Scientist: The target is the bacterial large ribosomal subunit protein bL21: MYAVIESGGKQHRVVEGETLKLEKIDVPTGGSIEFDRVLLIGGDSVKIGTPLVAGGKVTAEVVAHGRHGKIKIVKFNRRKHYRRETGHRQWYTEVKITGITA

The starting nanobody, numbered sequentially rather than by an antibody scheme, is: QVQLQESGGGLVQPGGSLRLSCAASGSISSIFMMGWYRQTPGNQRELVATILDDGRTVYADSLKGRFTISRENAENTVYLQMNSLKPEDTAIYYCKYLDEKDRTYLEDYWGQGTQVTVSS

Colleague: All structures and outcomes here come from computational prediction, with nothing measured in an assay.

Scientist: The first candidate carries K101R and D108P in the binder's CDR3. What do they do to predicted affinity?

Colleague: They leave it about the same, so the starting design remains our reference, the best so far. Neither lysine nor arginine at 101 keeps a steady contact with the target. Pro108 rests against target Gln11, which Asp108 only grazes, but the pair brings no clear benefit.

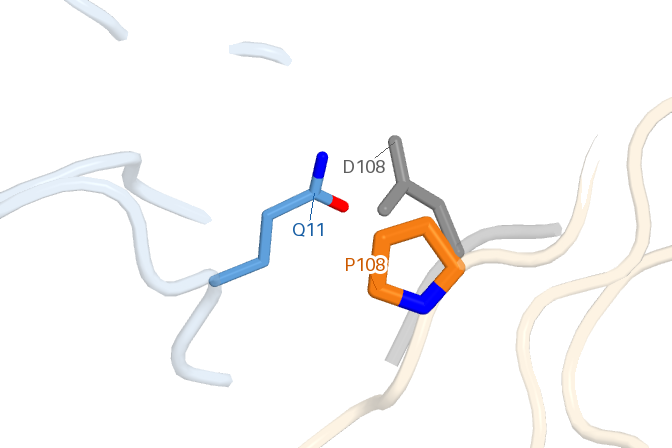
D108P beside target Gln11, with the old side chain in gray, the new one in orange and the target in blue. Dashes in these pictures mark polar contacts in a single prediction; the description keeps to bonds found in a majority of the models.

Scientist: Does T104V, also in CDR3, weaken or strengthen modelled binding?

Colleague: It weakens it, and we keep threonine. Binder Thr104 forms a backbone-to-backbone hydrogen bond with target Arg13, while the valine candidate cannot be placed reliably. Valine replaces a hydroxyl with a methyl, so polarity may matter here, though the backbone bond alone doesn't explain the loss.

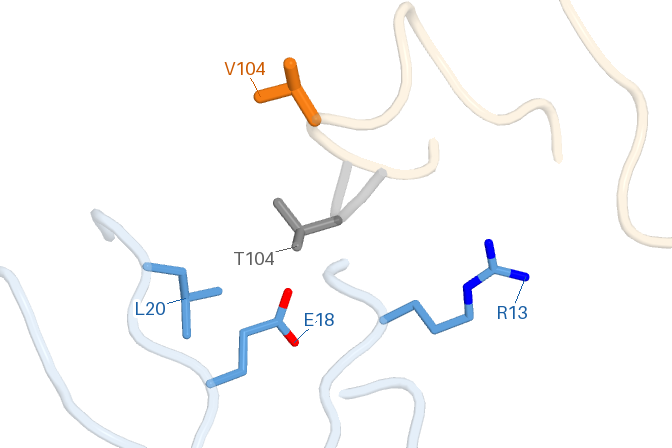
T104V laid onto the reference pose, near target Arg13, Glu18 and Leu20.

Scientist: Is L106Y, further along that loop, an upgrade over the reference?

Colleague: No, it's a predicted downgrade and is dropped. Binder Leu106 packs against target Val4 and Arg13 while its backbone pairs with that of target Gln11. With tyrosine, no dependable pose emerges. Its larger, polar-tipped ring may fit poorly where the two backbones run so close.

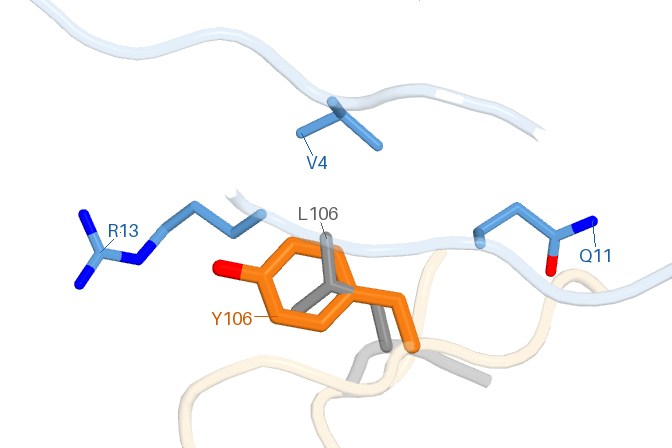
L106Y with target Val4, Gln11 and Arg13.

Scientist: What does V58I in CDR2 do to affinity?

Colleague: Predicted affinity hardly moves, so valine stays. Both side chains lie against target Val46 and Ile48. This hydrophobic stretch of strand seems to accommodate an extra carbon without rewarding it.

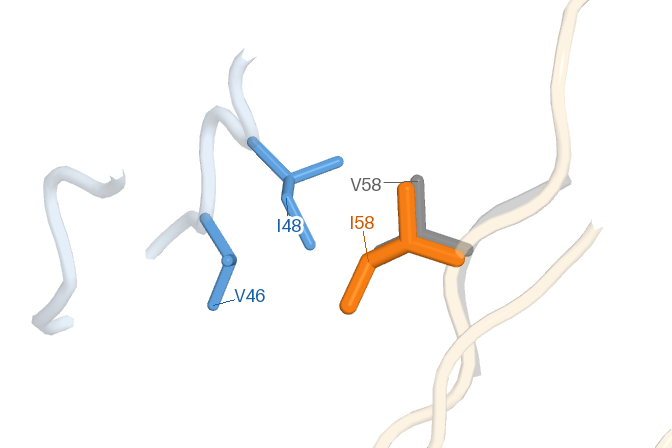
V58I with target Val46 and Ile48.

Scientist: Does D102S in CDR3 weaken or strengthen binding?

Colleague: It strengthens predicted binding, and this candidate becomes the reference. Neither aspartate nor serine has a stable target contact, so direct contacts don't explain the gain. Removing a negative charge might alter how the loop settles.

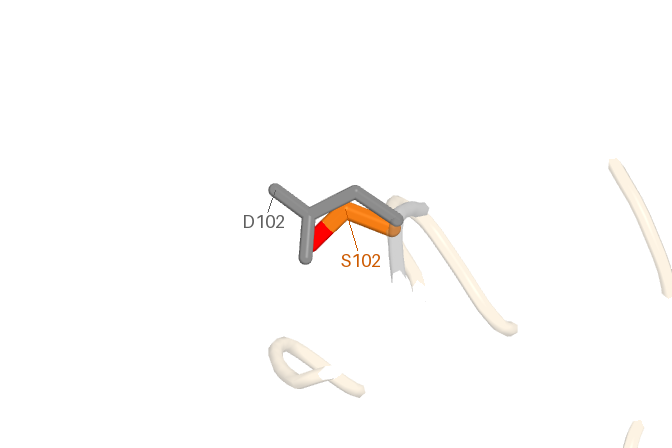
D102S, with no target residue close enough to draw.

Scientist: Is the combination of F32L, R56H, R103L and T104V an upgrade?

Colleague: No, it's a large predicted downgrade, with no reliable pose, and none of it is kept. In the reference, Phe32 in CDR1 packs against target Tyr2 and Leu40, and Arg56 in CDR2 hydrogen-bonds to the backbone of target loop residues Gly43 and Asp44. Binder Arg103 makes a salt bridge with target Glu18, and the backbones of both Arg103 and Thr104 bond to target Arg13. With all three CDRs altered, no single mutation can be blamed.

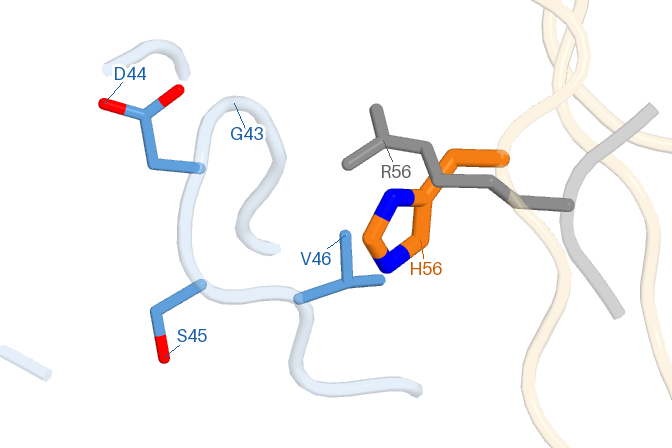
R56H near target Gly43, Asp44, Ser45 and Val46.

Scientist: Does L98Q in CDR3 make binding weaker or stronger?

Colleague: Far weaker in the prediction, so the reference stands. Binder Leu98 has no consistent target contact, yet the glutamine candidate has no trustworthy placement. The contacts offer no explanation; an effect on loop shape in this particular sequence is possible.

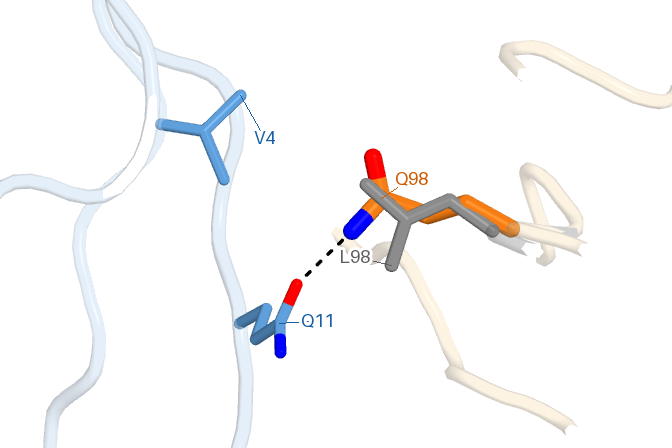
L98Q near target Val4 and Gln11.

Scientist: Are D99E and E100F, together in CDR3, an upgrade?

Colleague: Yes, a large predicted upgrade, and both enter the reference. Binder position 99 makes no steady contact either way. Glu100 gives up its salt bridge with target Arg13, and Phe100 packs against that arginine instead. An aromatic face can suit arginine's flat charged group and aliphatic stem, which may contribute, though neither mutation is isolated. Elsewhere, binder Asp108 gains a hydrogen bond to target Gln11, while binder Leu47, Arg56 and Arg103 lose contacts with target Thr50, Asp44 and Arg13, respectively.

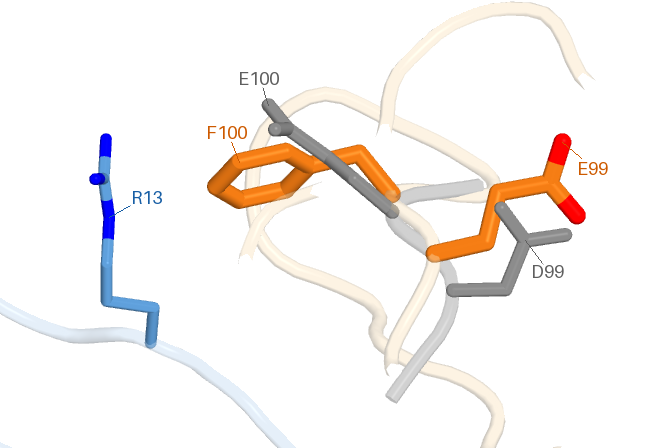
E100F and D99E with target Arg13.

Scientist: What does T104H do to affinity for the target?

Colleague: Computed affinity is about the same, so the reference keeps Thr104. Histidine preserves the backbone pairing with target Arg13 and the packing against Leu20. It adds hydrogen bonds to the target's Arg13 backbone and Glu18, and leans against Glu18 too. Extra contacts don't necessarily improve a design.

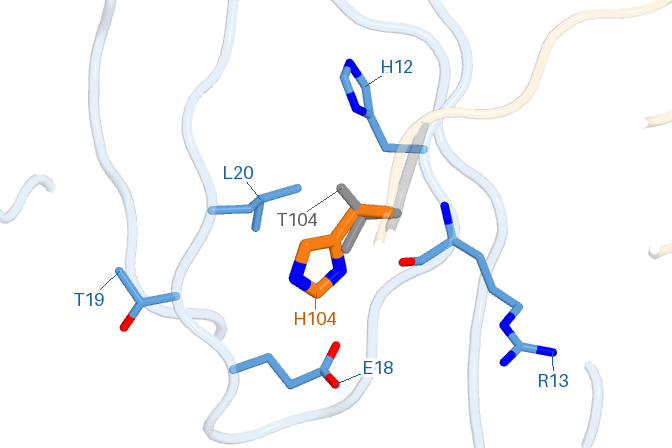
T104H among target His12, Arg13, Glu18, Thr19 and Leu20.

Scientist: Do V58L in CDR2 and Y105V in CDR3 weaken or strengthen binding?

Colleague: They greatly weaken modelled binding and are set aside. Binder Leu58 still meets target Val46 and Ile48, and framework Leu47 regains target Thr50. But Tyr105's packing against target Lys10 disappears, and Val105 only brushes target Gln11 and His12. Valine may be too short to cover the lysine, although V58L could share the blame.

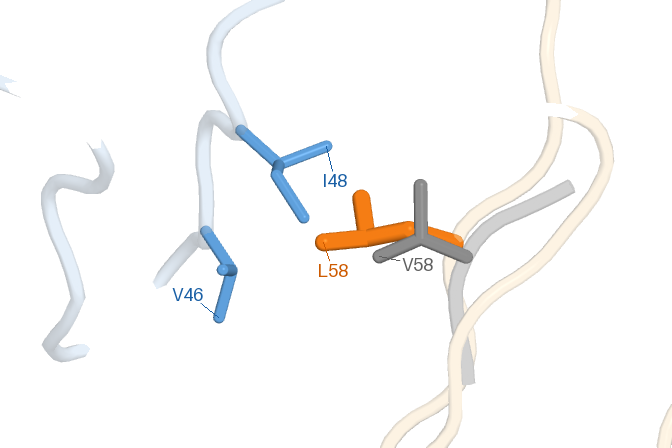
V58L with target Val46 and Ile48.

Scientist: Is a candidate with L98M, F100W, T104H and Y105E an upgrade?

Colleague: No, it's a steep predicted downgrade and is discarded. Binder Trp100 still covers target Arg13, and His104 keeps threonine's contacts. Met98 loses a faint contact with target Gln11, and Glu105 merely skims target Lys10, Gln11 and His12. Binder Arg56 also loses its packing against target Val46, and Asp108 its bond to target Gln11. Losing the tyrosine ring is a plausible contributor among these changes.

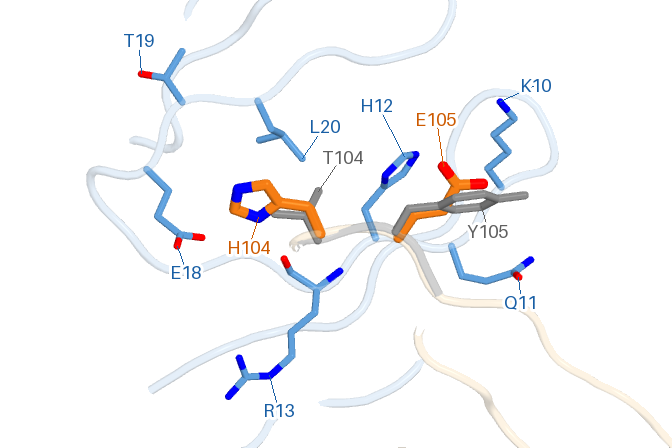
T104H and Y105E with target Lys10 through Arg13 and Glu18 through Leu20.

Scientist: What happens to affinity with R56E, L98F, F100D and T104H?

Colleague: It's predicted to fall sharply, so the reference is unchanged. Binder Asp100 makes a salt bridge with target Arg13, Phe98 packs against target Gln11, and His104 bonds to target Glu18. However, Glu56 lacks arginine's bond to the target Gly43 backbone, binder Phe32 loses its packing against target Val4 and Arg13, and Asp108 loses its bond to target Gln11. The new contacts apparently cannot make up for the lost ones, including the ring at 100.

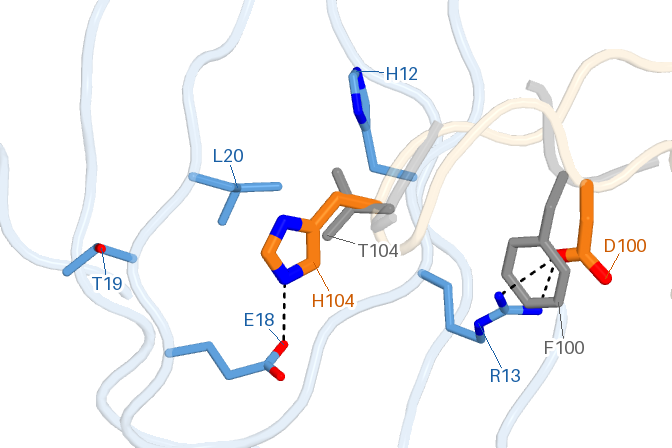
T104H and F100D with target His12, Arg13, Glu18, Thr19 and Leu20.

Scientist: Do F32Y, D53G, L98N and D108P weaken or strengthen binding?

Colleague: They weaken predicted binding severely, leaving the pose uncertain, and none carries forward. Binder Phe32 normally nestles among target Tyr2, Val4, Arg13 and Leu40, where an added hydroxyl might be unwelcome. Proline cannot reproduce an aspartate's hydrogen bonding to target Gln11. Binder Asp53 and Leu98 only graze the target, but replacing them could affect their loops. These effects can't be separated.

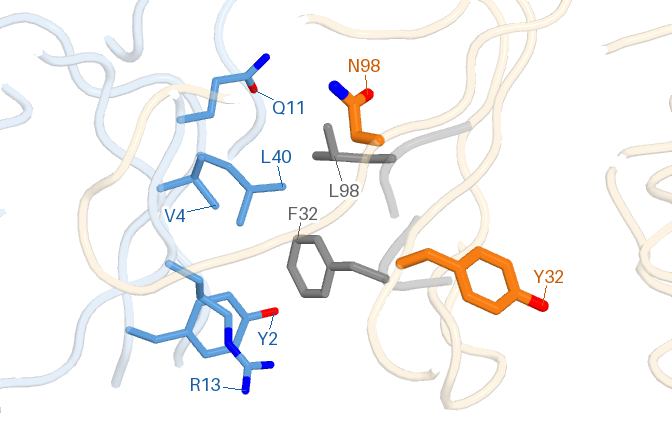
F32Y and L98N laid onto the reference pose, with target Tyr2, Val4, Gln11, Arg13 and Leu40.

Scientist: Is the set M33L, L98Q, T104H and D108V an upgrade?

Colleague: Yes, it's a predicted upgrade and becomes the reference. Binder Gln98 now hydrogen-bonds to target Gln11, while Val108 gives up Asp108's bond to that residue. His104 keeps the backbone pairing with target Arg13, bonds to the target's Glu18 and the backbones of Arg13 and Thr19, and packs against Glu18 and Leu20. In CDR1, Leu33 makes only light contact with target Leu40.

Alone, L98Q is very damaging and T104H neutral in earlier references, so context evidently matters. Gln98 may take over Asp108's role, but the gain belongs to the whole set.

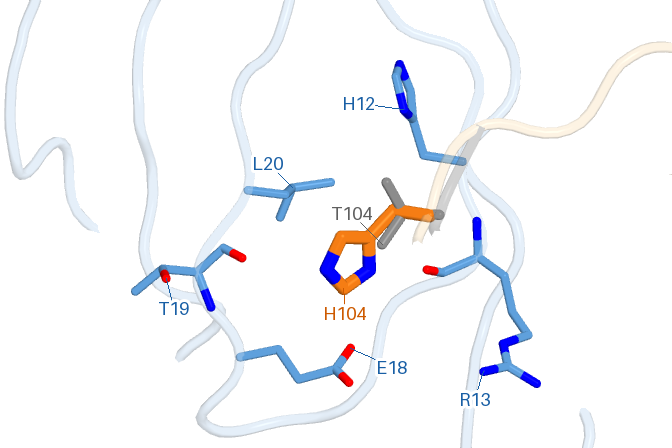
T104H beside target His12, Arg13, Glu18, Thr19 and Leu20.

Scientist: What does Y105R do to affinity?

Colleague: It leaves predicted affinity roughly level, and tyrosine stays. Binder Arg105 still packs against target Lys10 and also reaches His12, but brings a positive charge close to the lysine's. The packing may offset that repulsion.

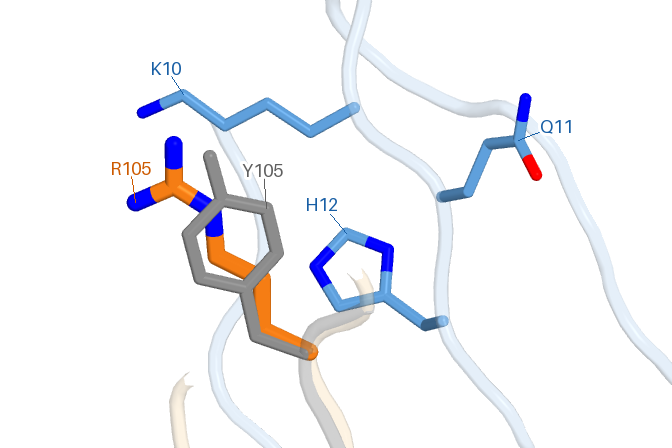
Y105R with target Lys10, Gln11 and His12.

Scientist: Does F32V in CDR1 weaken or strengthen binding?

Colleague: It greatly weakens computed binding and isn't kept. The binder's phenylalanine spans target Tyr2, Val4, Arg13 and Leu40, whereas valine yields no convincing pose. A small branched side chain probably cannot cover so broad a patch.

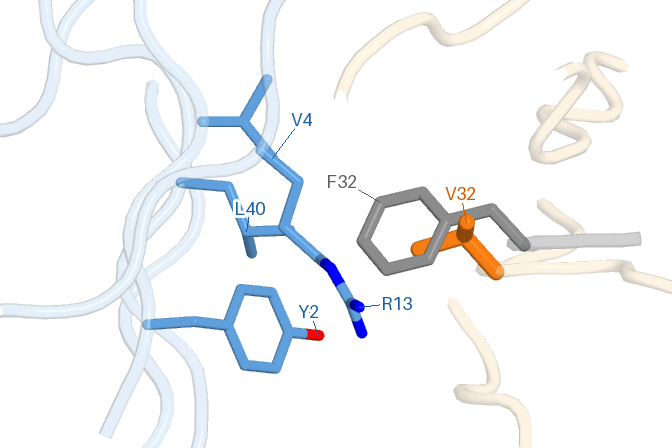
F32V with target Tyr2, Val4, Arg13 and Leu40.

Scientist: Is F32L an upgrade over the reference?

Colleague: No, it's a large predicted downgrade, so Phe32 stays. Leucine holds on to target Tyr2 but loses Val4, Arg13 and Leu40. Binder Arg56 gains a bond to the target Asp44 backbone and Leu106 reaches target His12, without rescuing the candidate. Hydrophobicity alone seems insufficient without the ring's breadth.

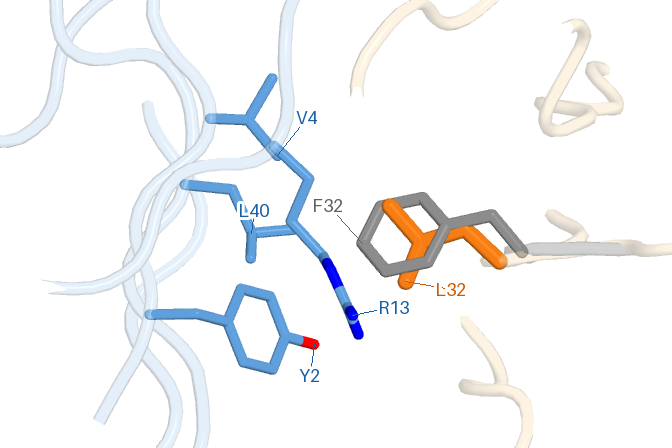
F32L with target Tyr2, Val4, Arg13 and Leu40.

Scientist: What do Q98M and Y105E do to affinity?

Colleague: They reduce predicted affinity heavily, and both are dropped. Binder Met98 loses the hydrogen bond to target Gln11 and just grazes Val4. Glu105 makes only glancing contact with target Lys10, Gln11 and His12, and binder Leu106 slips off target Arg13. Either mutation could contribute, but an opposite charge near Lys10 doesn't save the pair.

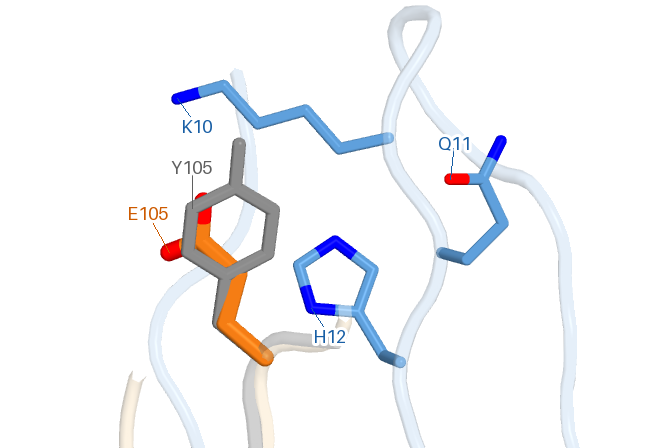
Y105E with target Lys10, Gln11 and His12.

Scientist: Do F32L, R56M, Y105N and L106G weaken or strengthen binding?

Colleague: Modelled binding is far weaker, with no credible pose, and the reference holds. F32L is already costly alone. Methionine lacks Arg56's hydrogen-bond donors for target Gly43, asparagine offers less surface to target Lys10, and glycine removes Leu106's side chain from target Val4, Gln11 and Arg13. Their individual shares are unknown.

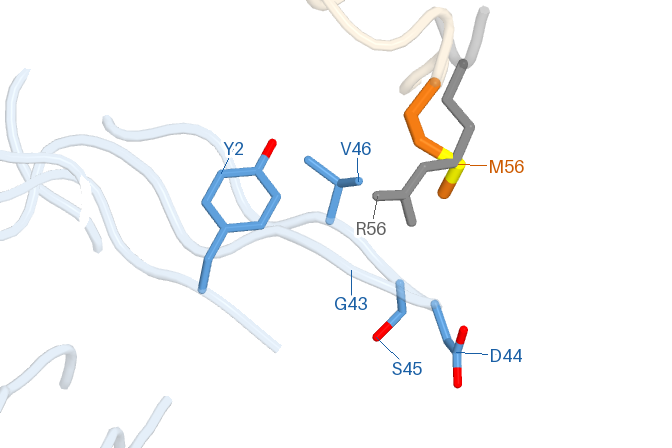
R56M with target Tyr2 and Gly43 through Val46.

Scientist: Which design is best overall?

Colleague: The one carrying M33L, L98Q, D99E, E100F, D102S, T104H and D108V. It has a confidently modelled interface and is predicted to bind far better than the start: QVQLQESGGGLVQPGGSLRLSCAASGSISSIFLMGWYRQTPGNQRELVATILDDGRTVYADSLKGRFTISRENAENTVYLQMNSLKPEDTAIYYCKYQEFKSRHYLEVYWGQGTQVTVSS

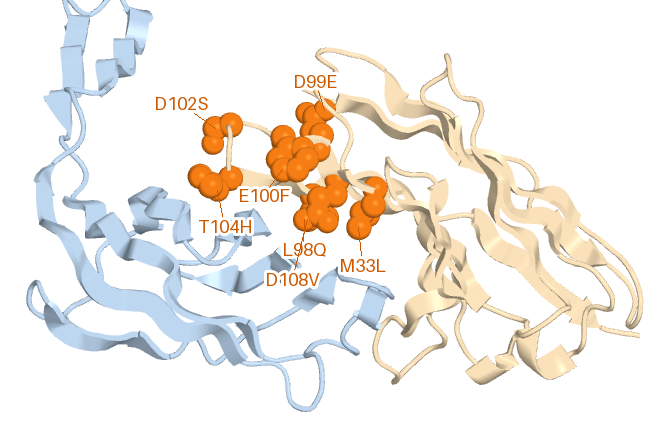
The final complex, with the target in pale blue, the binder in pale orange and side chains that differ from the start as orange spheres.

Scientist: What does this target want from a binder?

Colleague: The predictions favor packing across its strands, with phenylalanine at binder position 32 over target Tyr2, Val4, Arg13 and Leu40, and leucine at 106 against target Val4, Gln11 and Arg13. The binder backbone at 104 and 106 pairs with target Arg13 and Gln11. Binder Leu47, Thr50, Leu52 and Val58 cover target Val46 and Ile48, while Arg56 bonds to the backbone of target Gly43.

They also favor a long side chain at 105, tyrosine or arginine, against target Lys10. An aromatic ring at 100 on target Arg13, glutamine at 98 for target Gln11 and histidine at 104 for target Glu18 are favored as parts of combinations.

The predictions argue against shrinking binder Phe32, putting tyrosine at 106 or valine at 104 and, less certainly, placing short or acidic residues at 105 or trading the ring at 100 for a salt bridge.